# Changing a minibinder against an actinomycete regulatory protein

The surface this binder covers is a patch of helices and connecting loops, where hydrophobic side chains lie among charged ones. It belongs to a regulatory protein from Actinomycetes, possibly a single domain of it.

Target sequence: MDSPADLDTALAALTDPYDAVRLGAPEKVIDRLSGVFARHADALTRADGPDLDRVAEELERRGFTLFAAEAHAQAVRAHRDPRAARHSRTRAVALARRCQGARTPALSGLVLGELTARQRQIVTLAAAGLSNRQIAERLTLSIRTVGNHLYSAYARLGANDRGALPWLTEVPEAQPA

Starting binder, a helical protein of 64 residues: MTPKQRFLIIDVIHKILYFAEQTGLYSKELVDELYSIASSGKSAVDKLAALRKVKEELEAAAKQ

This is the structural model for those sequences.
């Protein structure tokens, strides 16, 4: 377990039934689980956002901070109420930061999902290091328009400056949740 | 430690706690022990070695 590539390979070689729940395929393994892990699979199978948040809270209480972040991230996609989804996202991001910015398949797209398609284009280019002028030229927009989109995107991402964009916009190589 | 090394340590702790849950050996004392290793001043290699030893002790206990 000595390099980043070895870590990625180890994660891809998952053999534990709970790993299928973490990858968004709970129905394949629900009968092989117990306790909070079975409850996680059941809540995910039913796409029950509130139950996923309750599972995440129990996982956090029991010391499973990464699994808790992942369950809250799955809850974001399951909630029908946008306010509830936003609360779940806030919790997932906070927990993921406690795991040193962990990026797993369940956490994929956690922050990008709050942006419009245009904002994602602009934020992606900004994260790649392009100036507002270069972005404006690339997308045939005014510099002012680019700035307005970035200002709005920063507010939605909770970022205060350009320096946070690379880590906020990175998405791990993963299947969709 | 790098961010990826920190993730590896956290992932190993989760696997150990998961094993403890499956075998009836989970305790809050175990959680505290594992996270104490993670927060120690040891190198990533030494942290993984300490975590592996805890896992081996749990495996031995689970056979009884």
């Amino acid at each position: 377990m000595d390099s980043p590539a070895d870590l990625d390979t180890a994660l891809a070689a998952l053999t534990d039934p709970y790993d299928a729940v973490r990858l968004g395929a709970p129905e394949k393994v629900i009968d092989r689980l117990s306790g909070v892990f079975a409850r996680h699979a059941d809540a995910l199978t039913r796409a029950d956002g509130p139950d996923l948040d309750r599972v995440a809270e129990e996982l956090e209480r029991r010391g499973f901070t990464l699994f808790a972040a992942e369950a809250h991230a799955q809850a974001v996609r399951a909630h029908r109420d946008p306010r509830a989804a936003r609360h779940s996202r806030t919790r997932a991001v906070a927990l993921a930061r406690r795991c040193q910015g962990a990026r797993t398949p369940a956490l994929s797209g956690l922050v990008l999902g709050e942006l419009t398609a245009r904002q994602r284009q602009i934020v992606t280019l900004a994260a790649a290091g392009l100036s507002n002028r270069q972005i404006a030229e690339r997308l045939t927009l005014s510099i002012r328009t680019v700035g307005n989109h970035l200002y709005s995107a920063y507010a939605r991402l909770g970022a205060n400056d350009r320096g946070a964009l690379p880590w906020l916009t990175e998405v791990p190589e993963a299947q969709p949740a | 430690m790098t961010p990826k090394q920190r993730f590896l340590i956290i992932d190993v702790i989760h696997k150990i706690l998961y094993f403890a849950e499956q075998t009836g050996l989970y305790s809050k004392e175990l959680v505290d022990e594992l996270y104490s290793i993670a927060s120690s001043g040891k190198s990533a290699v030494d942290k993984l070695a300490a975590l592996r030893k805890v896992k081996e002790e749990l495996e031995a206990a689970a056979k009884q």

All structures and binding effects here are computed, and only experiments could confirm them. Each mutant is compared with the parent sequence, the best design so far, and its changes are carried forward only if it is predicted to bind better. Changed residues always belong to the binder.

## Mutant 1: Tyr18 to Val, Glu21 to Ala

Both residues lie in helix 1. The starting binder has no reliable placement on the target, so their contacts are unknown. If these changes are made, the binder is predicted to bind worse. The mutant cannot be placed reliably either, so contacts offer no explanation.

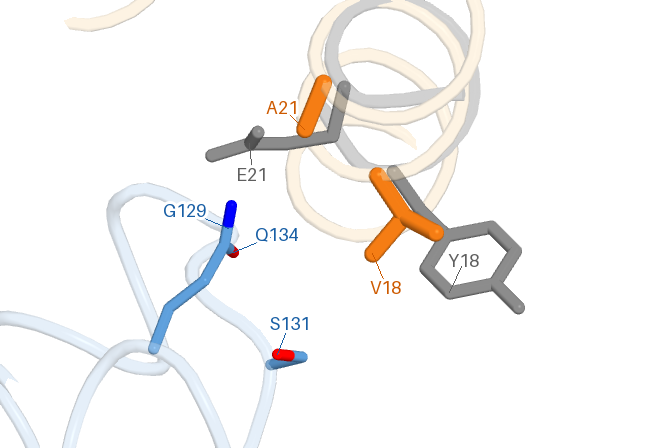
Tyr18 to Val and Glu21 to Ala (old side chains gray, new orange), with the old binder overlaid on the new pose and target Gly129, Ser131 and Gln134 in blue. Only one of the repeated predictions is pictured each time, with dashes for its possible hydrogen bonds; the text goes by what most predictions agree on, which may be fewer bonds.

## Mutant 2: Pro3 to Glu, Asp11 to Leu

These helix 1 residues also have no known contacts. The variant is expected to leave the binder far better able to bind, and it becomes the parent sequence. A defined pose appears, with Leu11 against the target's own Leu11 and Glu3 grazing target Gln100 and Gly101. Replacing a charge with a hydrophobic side chain probably makes this face easier to bury, though either change could contribute.

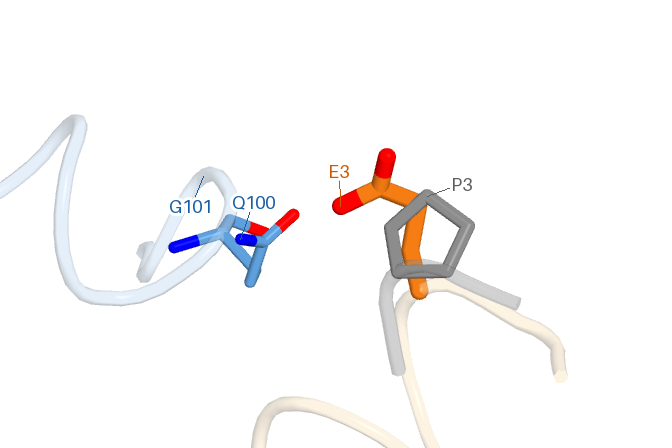
Pro3 to Glu near target Gln100 and Gly101, with the old binder overlaid on the new pose.

## Mutant 3: Gln5 to Glu, Glu21 to Asp

In helix 1, Gln5 has no lasting target contact, while Glu21 lies against target Phe37 and Phe64 and forms a salt bridge with Arg62. Once both changes are adopted, modelled binding is about as before, so the parent sequence stays. Glu5 remains free. The shorter Asp21 loses Phe64 but keeps Phe37 and the salt bridge, suggesting that charge matters more here than length.

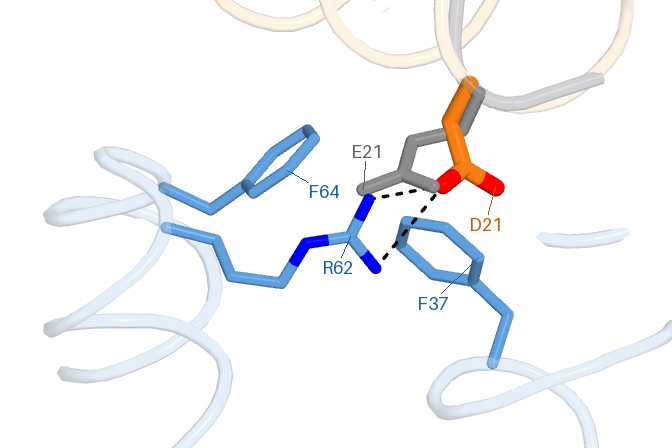
Glu21 to Asp with target Phe37, Arg62 and Phe64.

## Mutant 4: Phe7 to Thr, Ile10 to Tyr

On helix 1, Phe7 rests on target Ala102 and Thr104, and Ile10 on target Cys99. With these changes, the binder is predicted to bind better, and both are carried forward.

The pose shifts. Thr7 keeps Ala102 and hydrogen bonds to the backbone of target Arg103, while Tyr10 covers Cys99 and Gln100. Binder Arg6 gains a hydrogen bond to the Gln100 backbone and binder Leu11 meets target Leu66, although binder His14 stops packing against target Thr65. A small polar group and a broad ring seem to suit this loop's exposed backbone, but their effects cannot be separated.

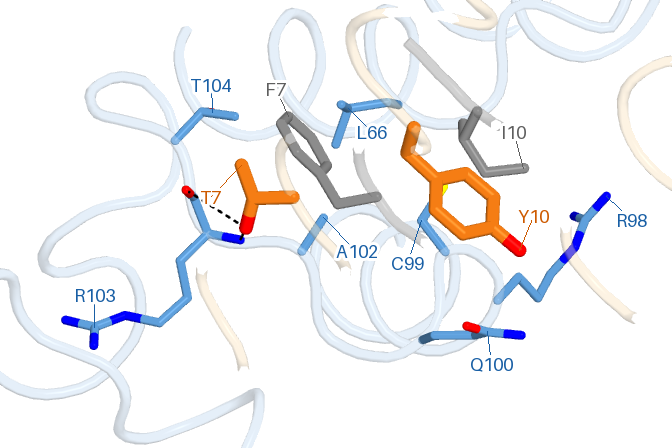
Phe7 to Thr and Ile10 to Tyr with target Cys99, Gln100, Ala102, Arg103 and Thr104.

## Mutant 5: Lys15 to Gln, Ala38 to Thr

Lys15, in helix 1, forms salt bridges with target Asp16 and Asp19, despite the nearby positive Arg22. Ala38, in helix 2, grazes target Gln100. This variant is expected to be far less able to bind and is dropped. It no longer has a reliable pose. Neutral Gln cannot replace the salt bridges, a plausible cause, though the bulkier Thr38 may also interfere.

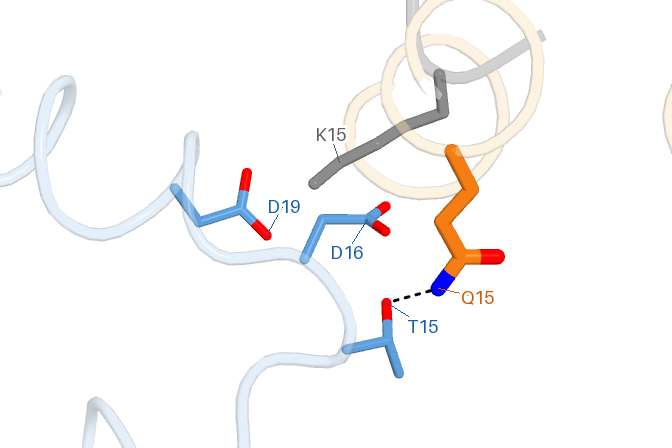
Lys15 to Gln with target Thr15, Asp16 and Asp19.

## Mutant 6: Thr7 to Arg, Tyr18 to His

Thr7 touches target Ala102 and bonds to the Arg103 backbone, while binder Tyr18 lies on target Asp16, Tyr18 and Phe37. Once these changes are made, the binder is predicted to bind far more loosely.

His18 keeps those neighbors and adds a hydrogen bond to Asp16. Arg7, now against target Gly101 and Arg103, loses the backbone bond and brings like charges together. Repulsion may drive the accompanying shift in pose, which breaks the links of binder Glu3 to Arg103, Arg6 to the Gln100 backbone and Lys15 to Asp16. His18 is not cleared, however.

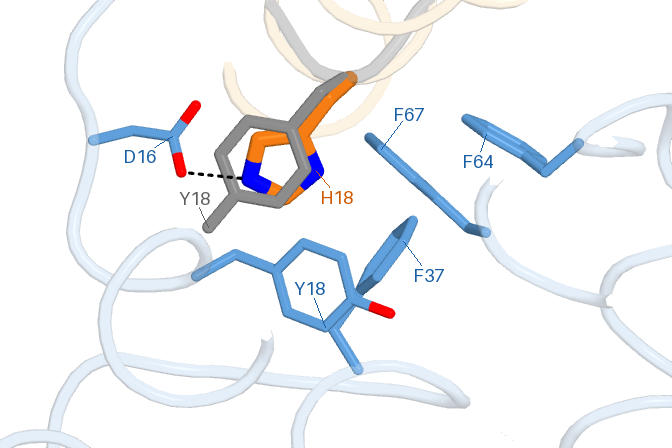
Tyr18 to His with target Asp16, Tyr18 and Phe37, the old binder overlaid on the new pose.

## Mutant 7: Tyr10 to Glu, Leu17 to Ile

Tyr10 covers target Cys99 and Gln100, and Leu17, further along helix 1, rests on target Phe64. If both are changed, predicted binding is far worse. The binder sits differently: Glu10 moves to target Ala102 and Arg103, bonding to the latter's backbone, and Ile17 only brushes Gln100. Losing the ring, or adding a branch near the helix backbone, may undo the original fit.

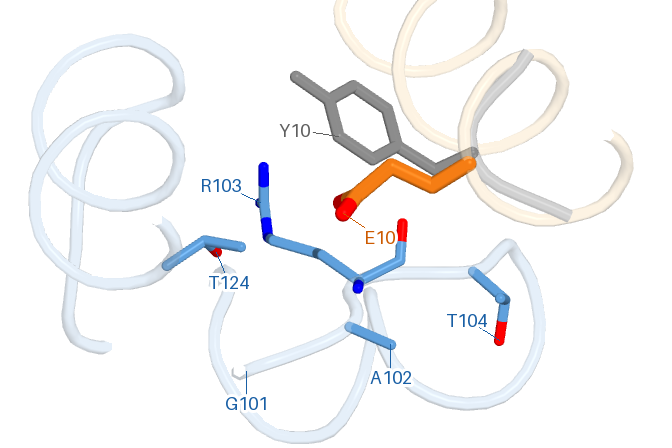
Tyr10 to Glu with target Gly101, Ala102 and Arg103, the old binder overlaid on the new pose.

## Mutant 8: His14 to Asn, Glu21 to Asp

His14, in helix 1, sits against target Phe64, Leu66 and Phe67 and hydrogen bonds to the backbone of Thr65 and Leu66. Glu21 touches target Phe37 and Phe64 and pairs with Arg62. The variant is predicted to be better able to bind and becomes the parent sequence.

Asn14 retains the histidine's contacts and also bonds to the Phe67 backbone, while Asp21 keeps only the salt bridge. New hydrogen bonds join binder Tyr10 to target Gln100 and binder Tyr35 to target Thr65. The compact amide probably matches this backbone better. Asp21 brought no gain in mutant 3, which points to Asn14, although the parent sequence then was different.

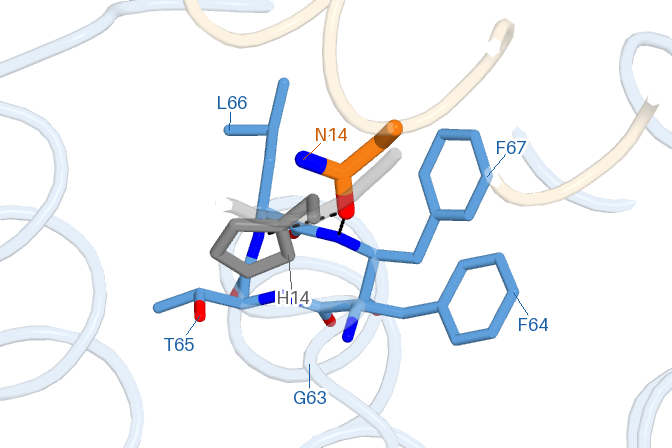
His14 to Asn with target Phe64, Thr65, Leu66 and Phe67.

## Mutant 9: Glu3 to Ile, Tyr18 to Phe

Glu3 leans on target Arg103, and binder Tyr18 on target Asp16, Tyr18 and Phe37. Once these changes are adopted, the binder is expected to bind much as before, so neither is kept. Ile3 touches Arg103 and also target Trp167. Phe18 has the same partners as the tyrosine, suggesting that the hydroxyl is dispensable.

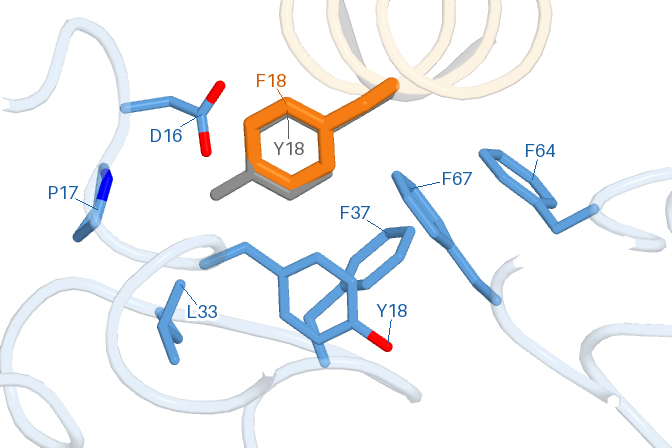
Tyr18 to Phe with target Asp16, Tyr18 and Phe37.

## Mutant 10: Leu8 to Phe, Arg52 to Gln

Neither Leu8 in helix 1 nor Arg52 in helix 3 touches the target consistently. If they are changed, the binder is predicted to bind about equally well. Phe8 just reaches target Leu11 and Gln52 stays clear, probably too little contact to matter.

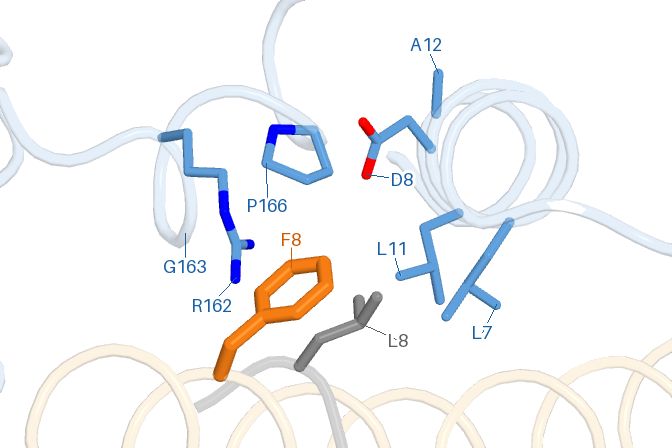
Leu8 to Phe with target Leu7, Asp8 and Leu11.

## Mutant 11: Glu3 to Thr, Ala38 to Gly

Glu3 contacts target Arg103, and Ala38 skims target Gln100. This variant is expected to be about as able to bind as the parent sequence. Thr3 and Gly38 keep those contacts, and binder Tyr35 gains packing against target Thr65. With Ile and Thr both tolerated, position 3 seems not to need a negative charge.

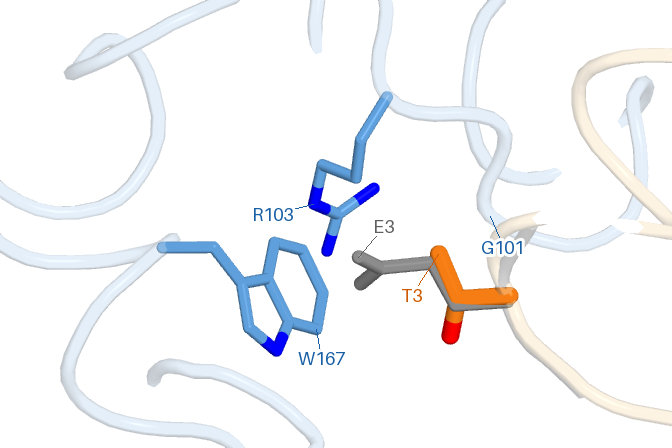
Glu3 to Thr with target Gly101, Arg103 and Trp167.

## Mutant 12: Arg6 to Lys, Leu17 to His

Arg6, in helix 1, lies along target Gln100 and bonds to its backbone, while Leu17 rests on target Phe64. Once both are replaced, modelled binding is far looser.

Lys6 still touches Gln100 but loses the hydrogen bond. His17 meets target Gly63 and Phe64, and nearby, binder Tyr26 lets go of target Arg62 and binder Lys28 of the Arg61 backbone. A polar ring in this hydrophobic spot may unsettle that edge, though Lys6 could share the cost.

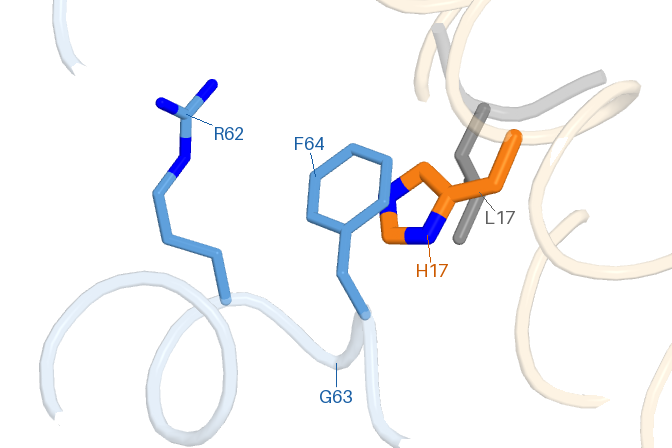
Leu17 to His with target Arg62, Gly63 and Phe64.

## Mutant 13: Leu48 to Ile, Ala49 to Leu

These helix 3 neighbors have no persistent target contacts. If they are changed, the binder is predicted to bind about as well. The new side chains also stay off the target, which probably explains the indifference.

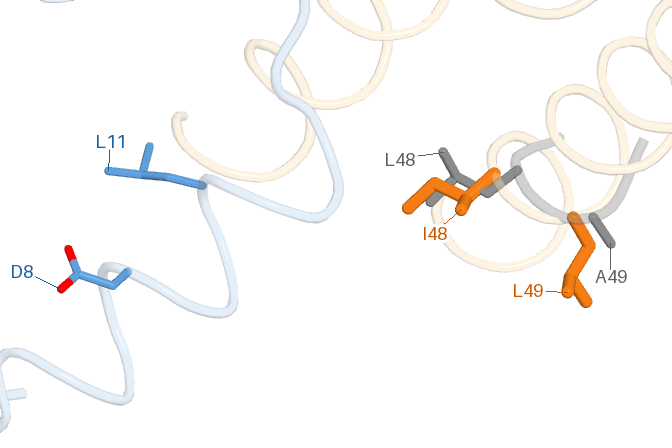
Leu48 to Ile and Ala49 to Leu, shown with target Asp8 and Leu11.

## Mutant 14: Arg6 to Tyr, Lys55 to Arg

Arg6 packs and hydrogen bonds at target Gln100, and Lys55, in helix 3, touches target Leu14. The variant is expected to leave binding essentially unchanged. Tyr6 keeps the packing without the bond, and Arg55 only grazes Leu14. The bond thus looks expendable, making His17 the likelier cause of the loss in mutant 12.

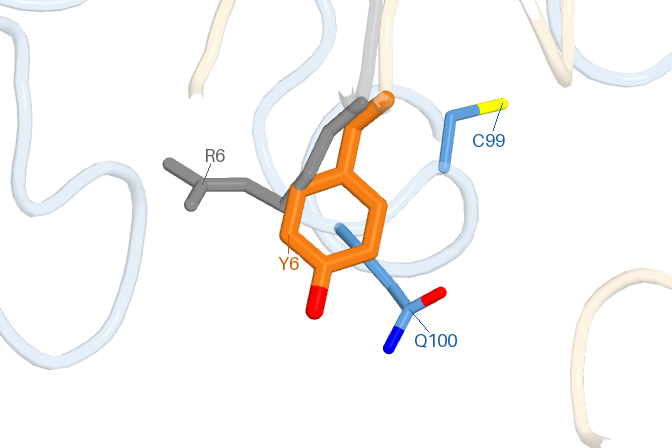
Arg6 to Tyr with target Cys99 and Gln100.

## Mutant 15: Leu8 to Ala, Tyr35 to Asn

Leu8 has no stable target partner. Tyr35, in helix 2, lies on target Gly63 and hydrogen bonds to its backbone and to Thr65. Once these changes are adopted, predicted binding stays about the same. Asn35 loses all those contacts, while Ala8 meets target Leu7 and Leu11. Either the tyrosine contributes little or the new packing offsets its loss.

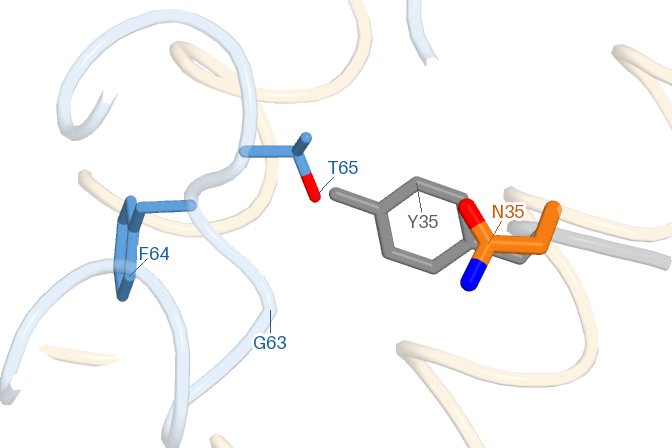
Tyr35 to Asn with target Gly63, Phe64 and Thr65.

## Mutant 16: Leu8 to Val, Arg52 to Lys

Both original side chains lack steady contact with the target. If they are changed, the binder is expected to bind about equally well. Val8 touches target Leu7 and Leu11, binder Lys4 and Leu11 gain contacts with them too, and Lys52 remains free. The contacts do not explain why this extra packing brings no benefit.

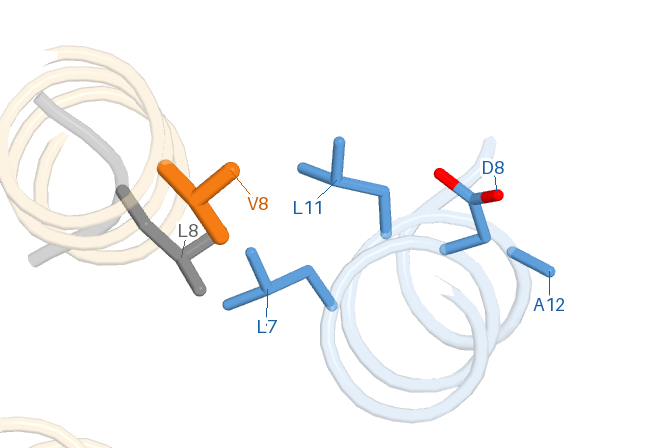
Leu8 to Val with target Leu7, Asp8, Leu11 and Ala12.

## What this target wants from a binder

The best design is mutant 8, carrying Glu3, Thr7, Tyr10, Leu11, Asn14 and Asp21. It has a confidently modelled interface and is predicted to bind far better than the starting binder.

Final sequence: MTEKQRTLIYLVINKILYFADQTGLYSKELVDELYSIASSGKSAVDKLAALRKVKEELEAAAKQ

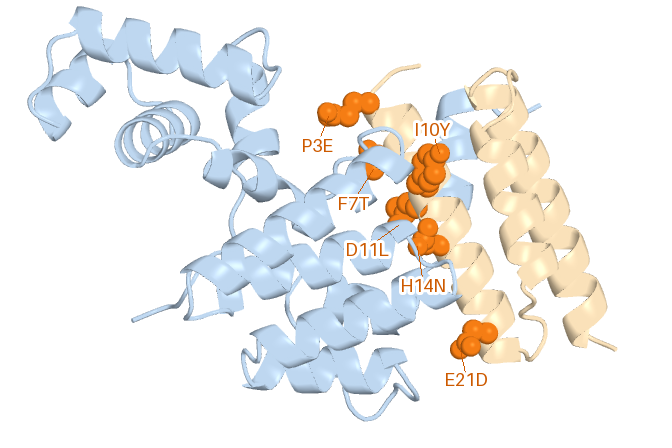
The final complex, with the target pale blue, the binder pale orange and side chains that differ from the start as orange spheres.

The predictions favor an interface carried by helix 1, though paired changes make each assignment an inference. For packing, they favor binder Tyr10 over target Cys99 and Gln100, Leu11 against target Leu66, Leu17 against target Phe64, and Tyr or Phe at position 18 beside target Tyr18 and Phe37. Small polar side chains suit the exposed target backbone: Thr7 at Arg103, and Asn14 along Thr65 to Phe67. Charges should be complementary, with binder Lys15 facing target Asp16 and Asp19, and an acid at position 21 facing target Arg62.

Binder Tyr26, Lys28 and Tyr35 add contacts along target Arg61 to Thr65, although Tyr35 appears replaceable. Binder positions 3, 6 and 8 allow some variety, and the helix 3 changes tried make little predicted difference. The predictions argue against a positive charge at position 7, an acid at 10 or 11, a neutral residue at 15, and Ile or His at 17.